How does a small protein grip a surface where greasy side chains lie among charged and polar ones? Burying the first kind is usually favorable, but stripping water from the others costs energy unless they find new partners. That is the problem at this site on an adenylyltransferase SoFic-like C-terminal domain-containing protein from Pseudomonadota.

The target sequence, possibly one domain of the protein: MLSAVEETALWTCGKISAIRSLSEHTAQFVRDRLPKTYSRELVDVIFEQPYCRISNVVDKEIAQRQAASRYLKDLVSIDVLQEAQVGKEKLFIHPRLMRLLAHDSNDFKRYA

The starting minibinder, 74 residues long: SKEELRSQLETLRGYVSLIAEVFGSEIIRRAAERFDSALERAIASGFDDGEARAEIKESALEAMREALRIDDNQ

Every structure and effect here is computed by a predictive model, not measured. Each step mutates the best binder so far, the incumbent, and is compared with it.

## Step 1: L9Y and L12Q

L9Y and L12Q, both in helix 1, are predicted to be deleterious together. One leucine becomes aromatic and the other polar. Neither the start nor the variant docks convincingly, so contacts cannot explain the result, and the start remains the incumbent.

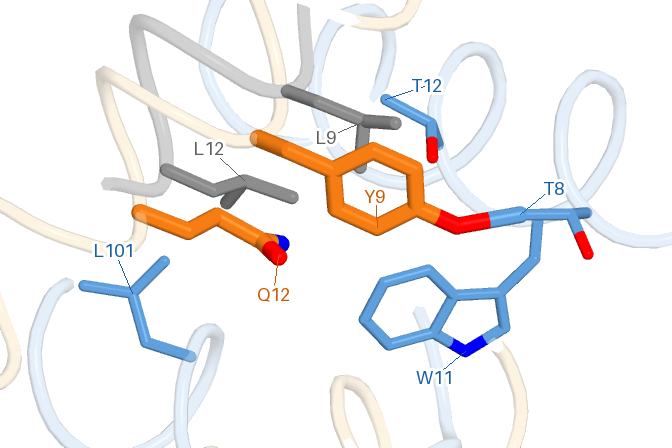
L9Y and L12Q with target T8, W11, T12 and L101, showing old side chains in gray, new ones in orange and target residues in blue. In every panel, a dashed line is a polar contact in that particular model; the text goes by what most predictions agree on, which may be fewer bonds.

## Step 2: D48Y and K57V

With D48Y in a loop and K57V in helix 3, predicted affinity falls. Each mutation removes a charge, but there is still no reliable binding geometry to interpret. Neither is kept.

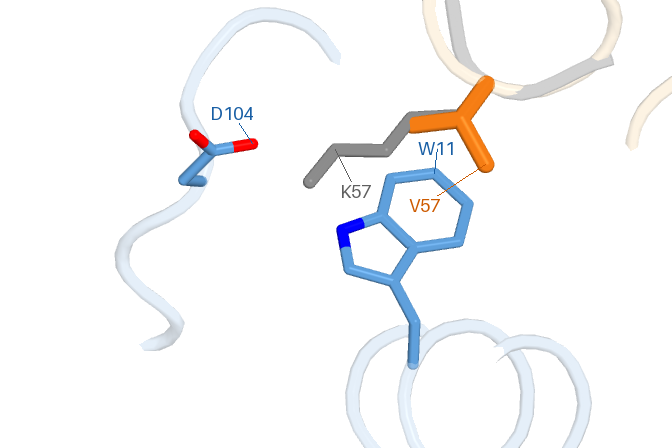
K57V with target W11 and D104.

## Step 3: K57H and M64I

The helix 3 pair K57H and M64I also comes out behind in the prediction. The binder's placement remains uncertain, which leaves the cause open, and the start stays.

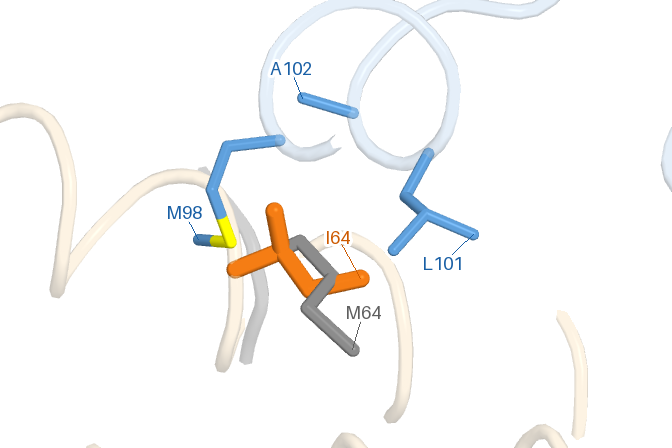
M64I with target M98, L101 and A102.

## Step 4: G24P and D71V

With G24P and D71V, predicted affinity rises sharply, and both enter the incumbent. The binder now has a well-defined placement: its loop residue P24 rests against target G87, and V71 in helix 3 meets target I93 and M98.

Proline may stiffen the loop, while valine plausibly suits those hydrophobic neighbors better than a charged aspartate. The two contributions cannot be separated.

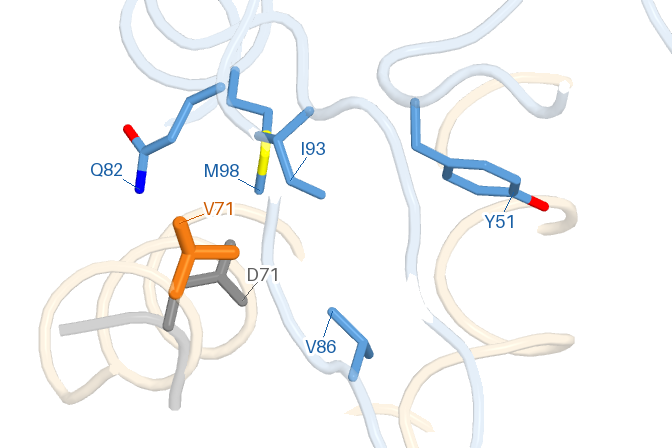
D71V with target Y51, V86, I93 and M98.

## Step 5: V71L

V71L is predicted to be neutral. Leucine reaches the same target residues, I93 and M98, suggesting room for either aliphatic side chain. Binder D72 loses its salt bridge to target R99, and binder Q74 its packing against target Q85, at no evident net cost. Valine stays.

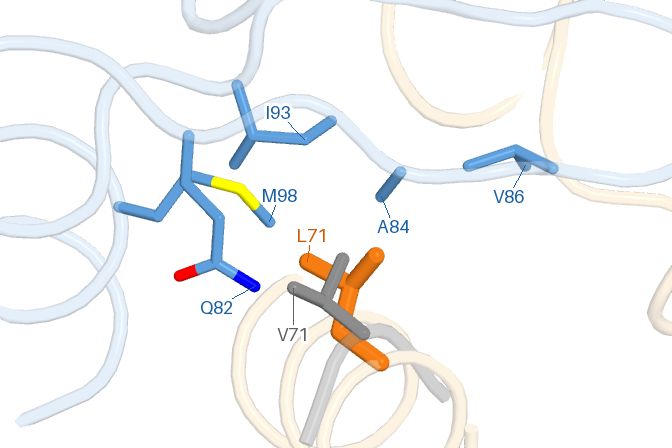
V71L with target V86, I93 and M98.

## Step 6: P24F and R65Y

The variant carrying P24F and R65Y is predicted to bind far worse and is dropped. Phenylalanine finds no stable partner where proline met target G87. In helix 3, binder R65 lay against target A102 and hydrogen-bonded to its backbone, whereas tyrosine only grazes target A102 and H103. Either loss could matter.

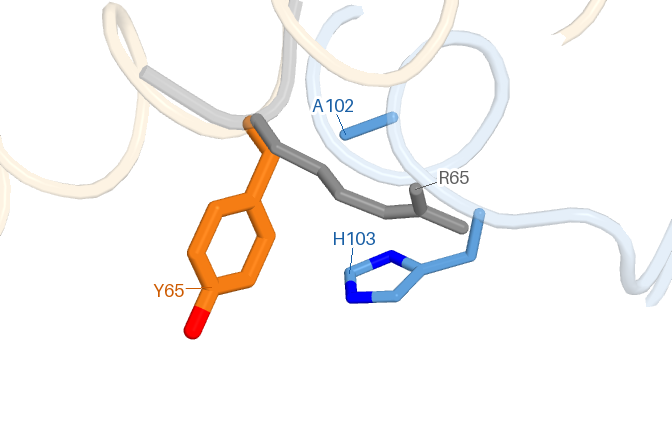
R65Y with target A102 and H103.

## Step 7: R53W and K57Y

R53W and K57Y are predicted to be strongly deleterious. In the incumbent, R53 packs and hydrogen-bonds with target A4 and T8, while K57 lies against target W11 and forms a salt bridge with target D104. The variant no longer docks reliably, perhaps because bulky rings cannot stand in for these flexible, charged chains. The incumbent holds.

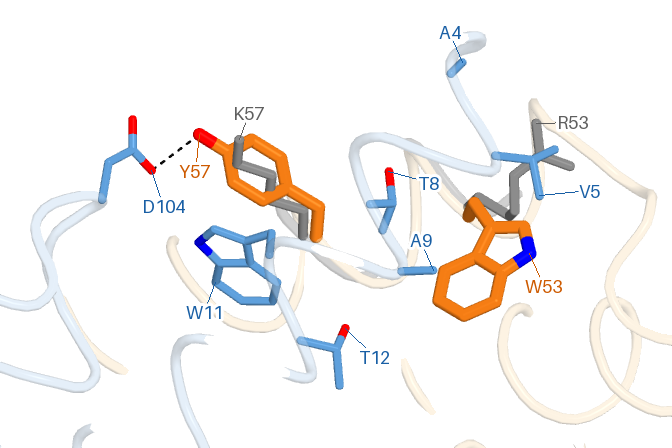
R53W and K57Y with target A4, T8, W11 and D104.

## Step 8: L18M and A67Y

Predicted affinity falls steeply with L18M and A67Y, so neither is kept. In helix 1, methionine preserves leucine's contacts with target Q49 and Y51 and adds P50. In helix 3, alanine hardly reached target M98, whereas tyrosine meets target P50, I93 and M98 and hydrogen-bonds to the P50 backbone.

However, binder L5 loses target T8, and binder Y15 loses target I19 and L97. The added bulk may shift helix 1.

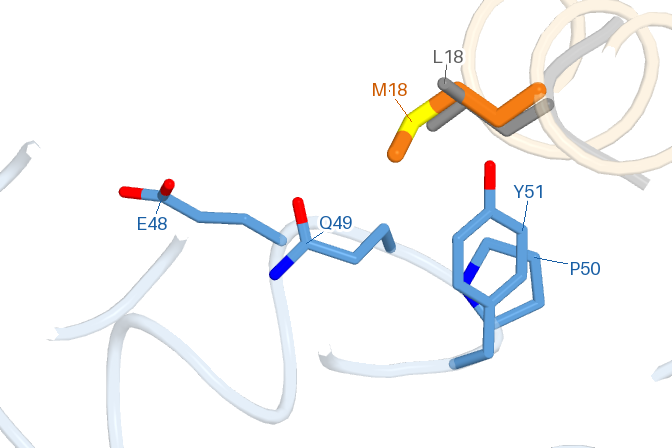
L18M with target Q49, P50 and Y51.

## Step 9: A60F

A60F is predicted to be beneficial and joins the incumbent. This helix 3 alanine only brushed target W11, while phenylalanine presses against both W11 and L101 of the target, probably filling vacant hydrophobic space. Other contacts shift, with binder L68 gaining target A102 as binder L61 loses it, but the gain traces to this lone mutation.

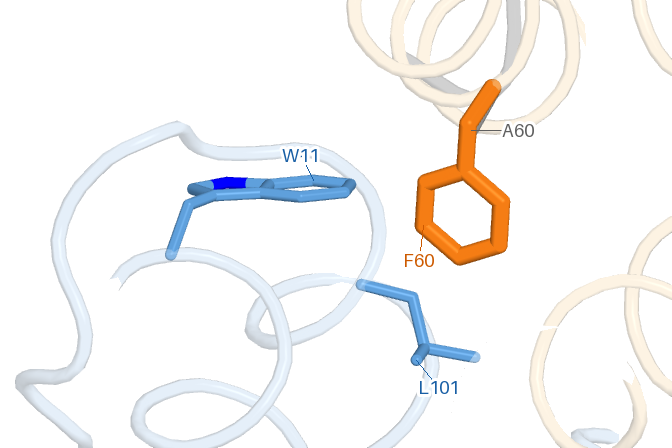
A60F with target W11 and L101.

## Step 10: L12H and A67W

L12H with A67W comes out far behind in the prediction and is discarded. Histidine keeps leucine's contact with target W11 and adds T12 and I16, and tryptophan reaches target P50 and M98. Elsewhere, losses include binder P24 against target G87. Partly burying a polar histidine, or crowding binder position 67, may outweigh the new contacts.

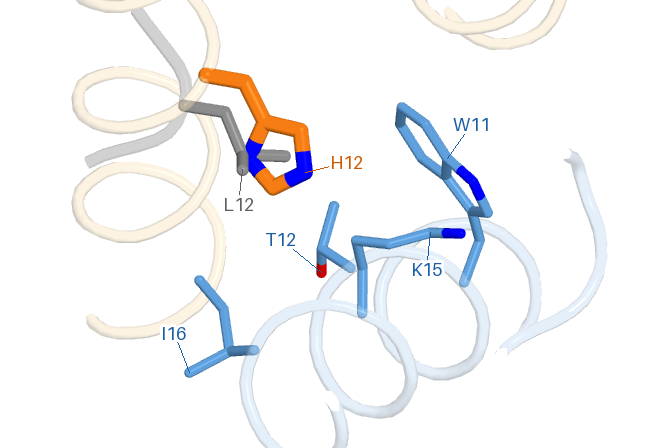
L12H with target W11, T12 and I16.

## Step 11: Y15N and V71L

With Y15N and V71L, the binder is predicted to bind much worse, and the incumbent stands. Its helix 1 tyrosine nestles among target I19, E48, Q49, P50 and L101 and hydrogen-bonds to the backbone of target F47. The shorter asparagine makes only glancing contact.

Leucine again preserves the contacts with target I93 and M98. Since V71L alone was neutral on an earlier incumbent, Y15N is the likelier cause.

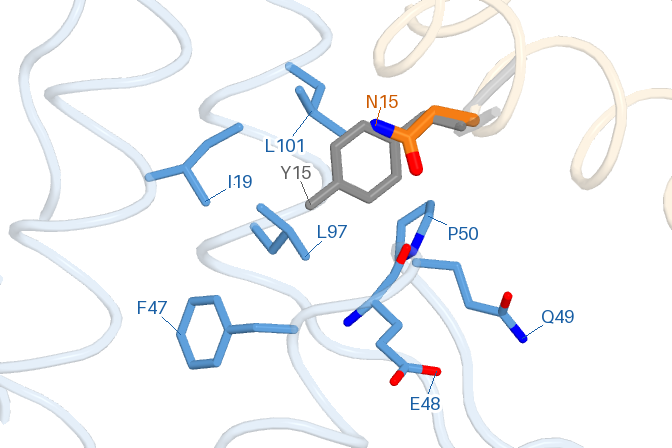
Y15N with target I19, F47, P50 and L101.

## Step 12: R65L and A67I

R65L and A67I bring a large fall in predicted affinity and are set aside. Leucine keeps arginine's contact with target A102, and isoleucine engages target M98 more fully than alanine did. Yet binder L18 loses its packing against target Y51, and binder P24 leaves target G87. Extra bulk at binder position 67 may again disturb the fit, though the lost charge could also contribute.

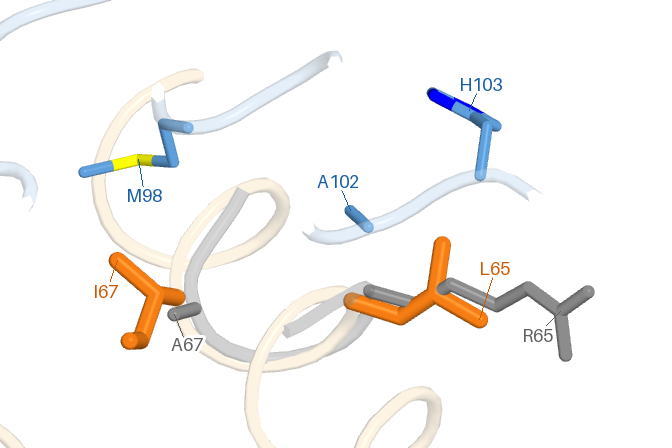
R65L and A67I with target M98, A102 and H103.

## Step 13: D48S and R53M

D48S and R53M come out ahead in the prediction, and both carry forward. Serine, like aspartate, only skims target V5. Methionine gives up arginine's contacts with target A4 but stays against target V5 and T8, and its backbone hydrogen-bonds to that threonine. An uncharged, flexible chain may suit this patch, although neither mutation is tested alone.

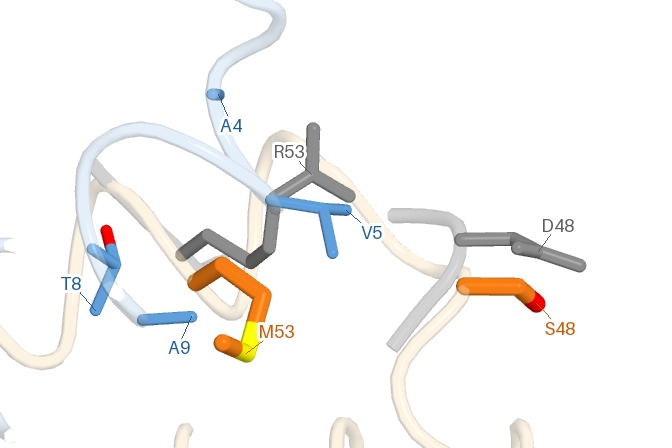
D48S and R53M with target A4, V5 and T8.

## Step 14: Y15R and K57L

Y15R and K57L are predicted to be severely deleterious, and neither is adopted. The variant has no dependable placement. It puts a charge where tyrosine met target I19, P50 and L101, and removes the lysine that paired with target D104. Either change could unseat the binder.

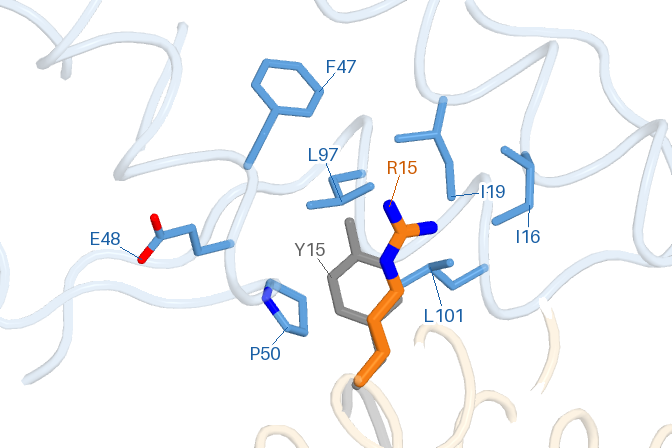
Y15R, overlaid on the earlier design's pose, with target I19, F47, P50 and L101.

## Step 15: F23H

F23H leaves predicted affinity about level. The loop phenylalanine contacts target V86 and M98, whereas histidine packs and hydrogen-bonds with target Y51. Binder I19 and V71 also reach that tyrosine, but binder L18 loses its hydrogen bond to it, and binder Y15 loses target E48 and Q49. The changes appear to cancel, and phenylalanine stays.

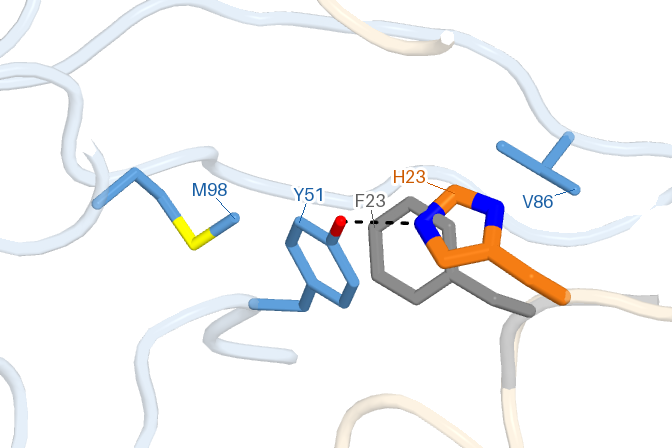
F23H with target Y51, V86 and M98.

## Step 16: S48Y and D72Q

S48Y and D72Q are predicted to be neutral together and are not kept. Tyrosine remains at the fringe of target V5, as serine was. Glutamine reduces the salt bridge with target R99 to a faint contact, suggesting that this ion pair is dispensable.

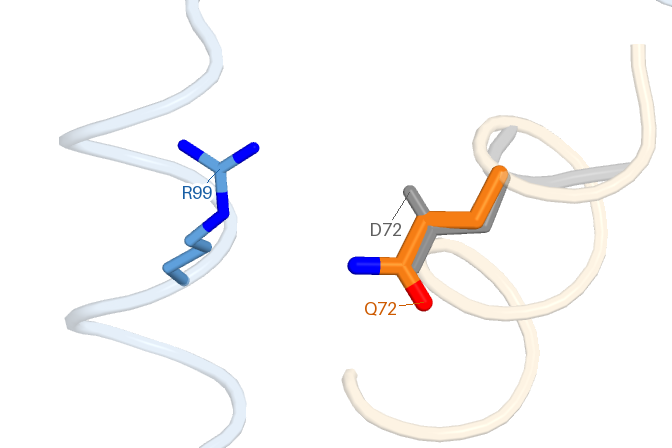
D72Q with target R99.

## What this target wants

The best design overall comes from step 13. It carries G24P, D48S, R53M, A60F and D71V, and is predicted to bind far better than the start, with a confidently modelled interface.

Its sequence: SKEELRSQLETLRGYVSLIAEVFPSEIIRRAAERFDSALERAIASGFSDGEAMAEIKESFLEAMREALRIVDNQ

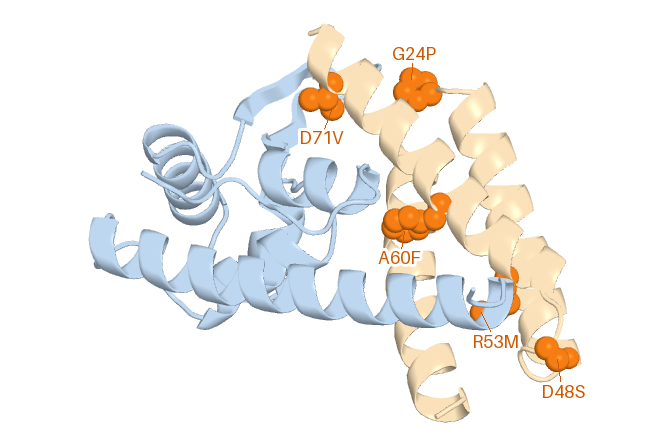
The final complex, with the target in pale blue, the binder in pale orange and side chains that differ from the start as orange spheres.

The predictions favor a largely hydrophobic face built from binder helices 1 and 3. On helix 1, they favor tyrosine at position 15, combining ring packing with a hydrogen bond to the target's F47 backbone. On helix 3, they favor phenylalanine at 60 against target W11 and L101, and valine or leucine at 71 against target I93 and M98.

With support only from paired mutations, they also favor proline at binder position 24, methionine at 53, and lysine at 57 beside target W11 and D104. Binder positions 23, 48 and 72 appear more forgiving.

The predictions argue against replacing binder Y15 or K57, and against enlarging binder A67: every larger residue tried there, always alongside another mutation, gains local contacts while the design falls far behind. Added bulk seems to help where it fills a gap without displacing the rest of the interface.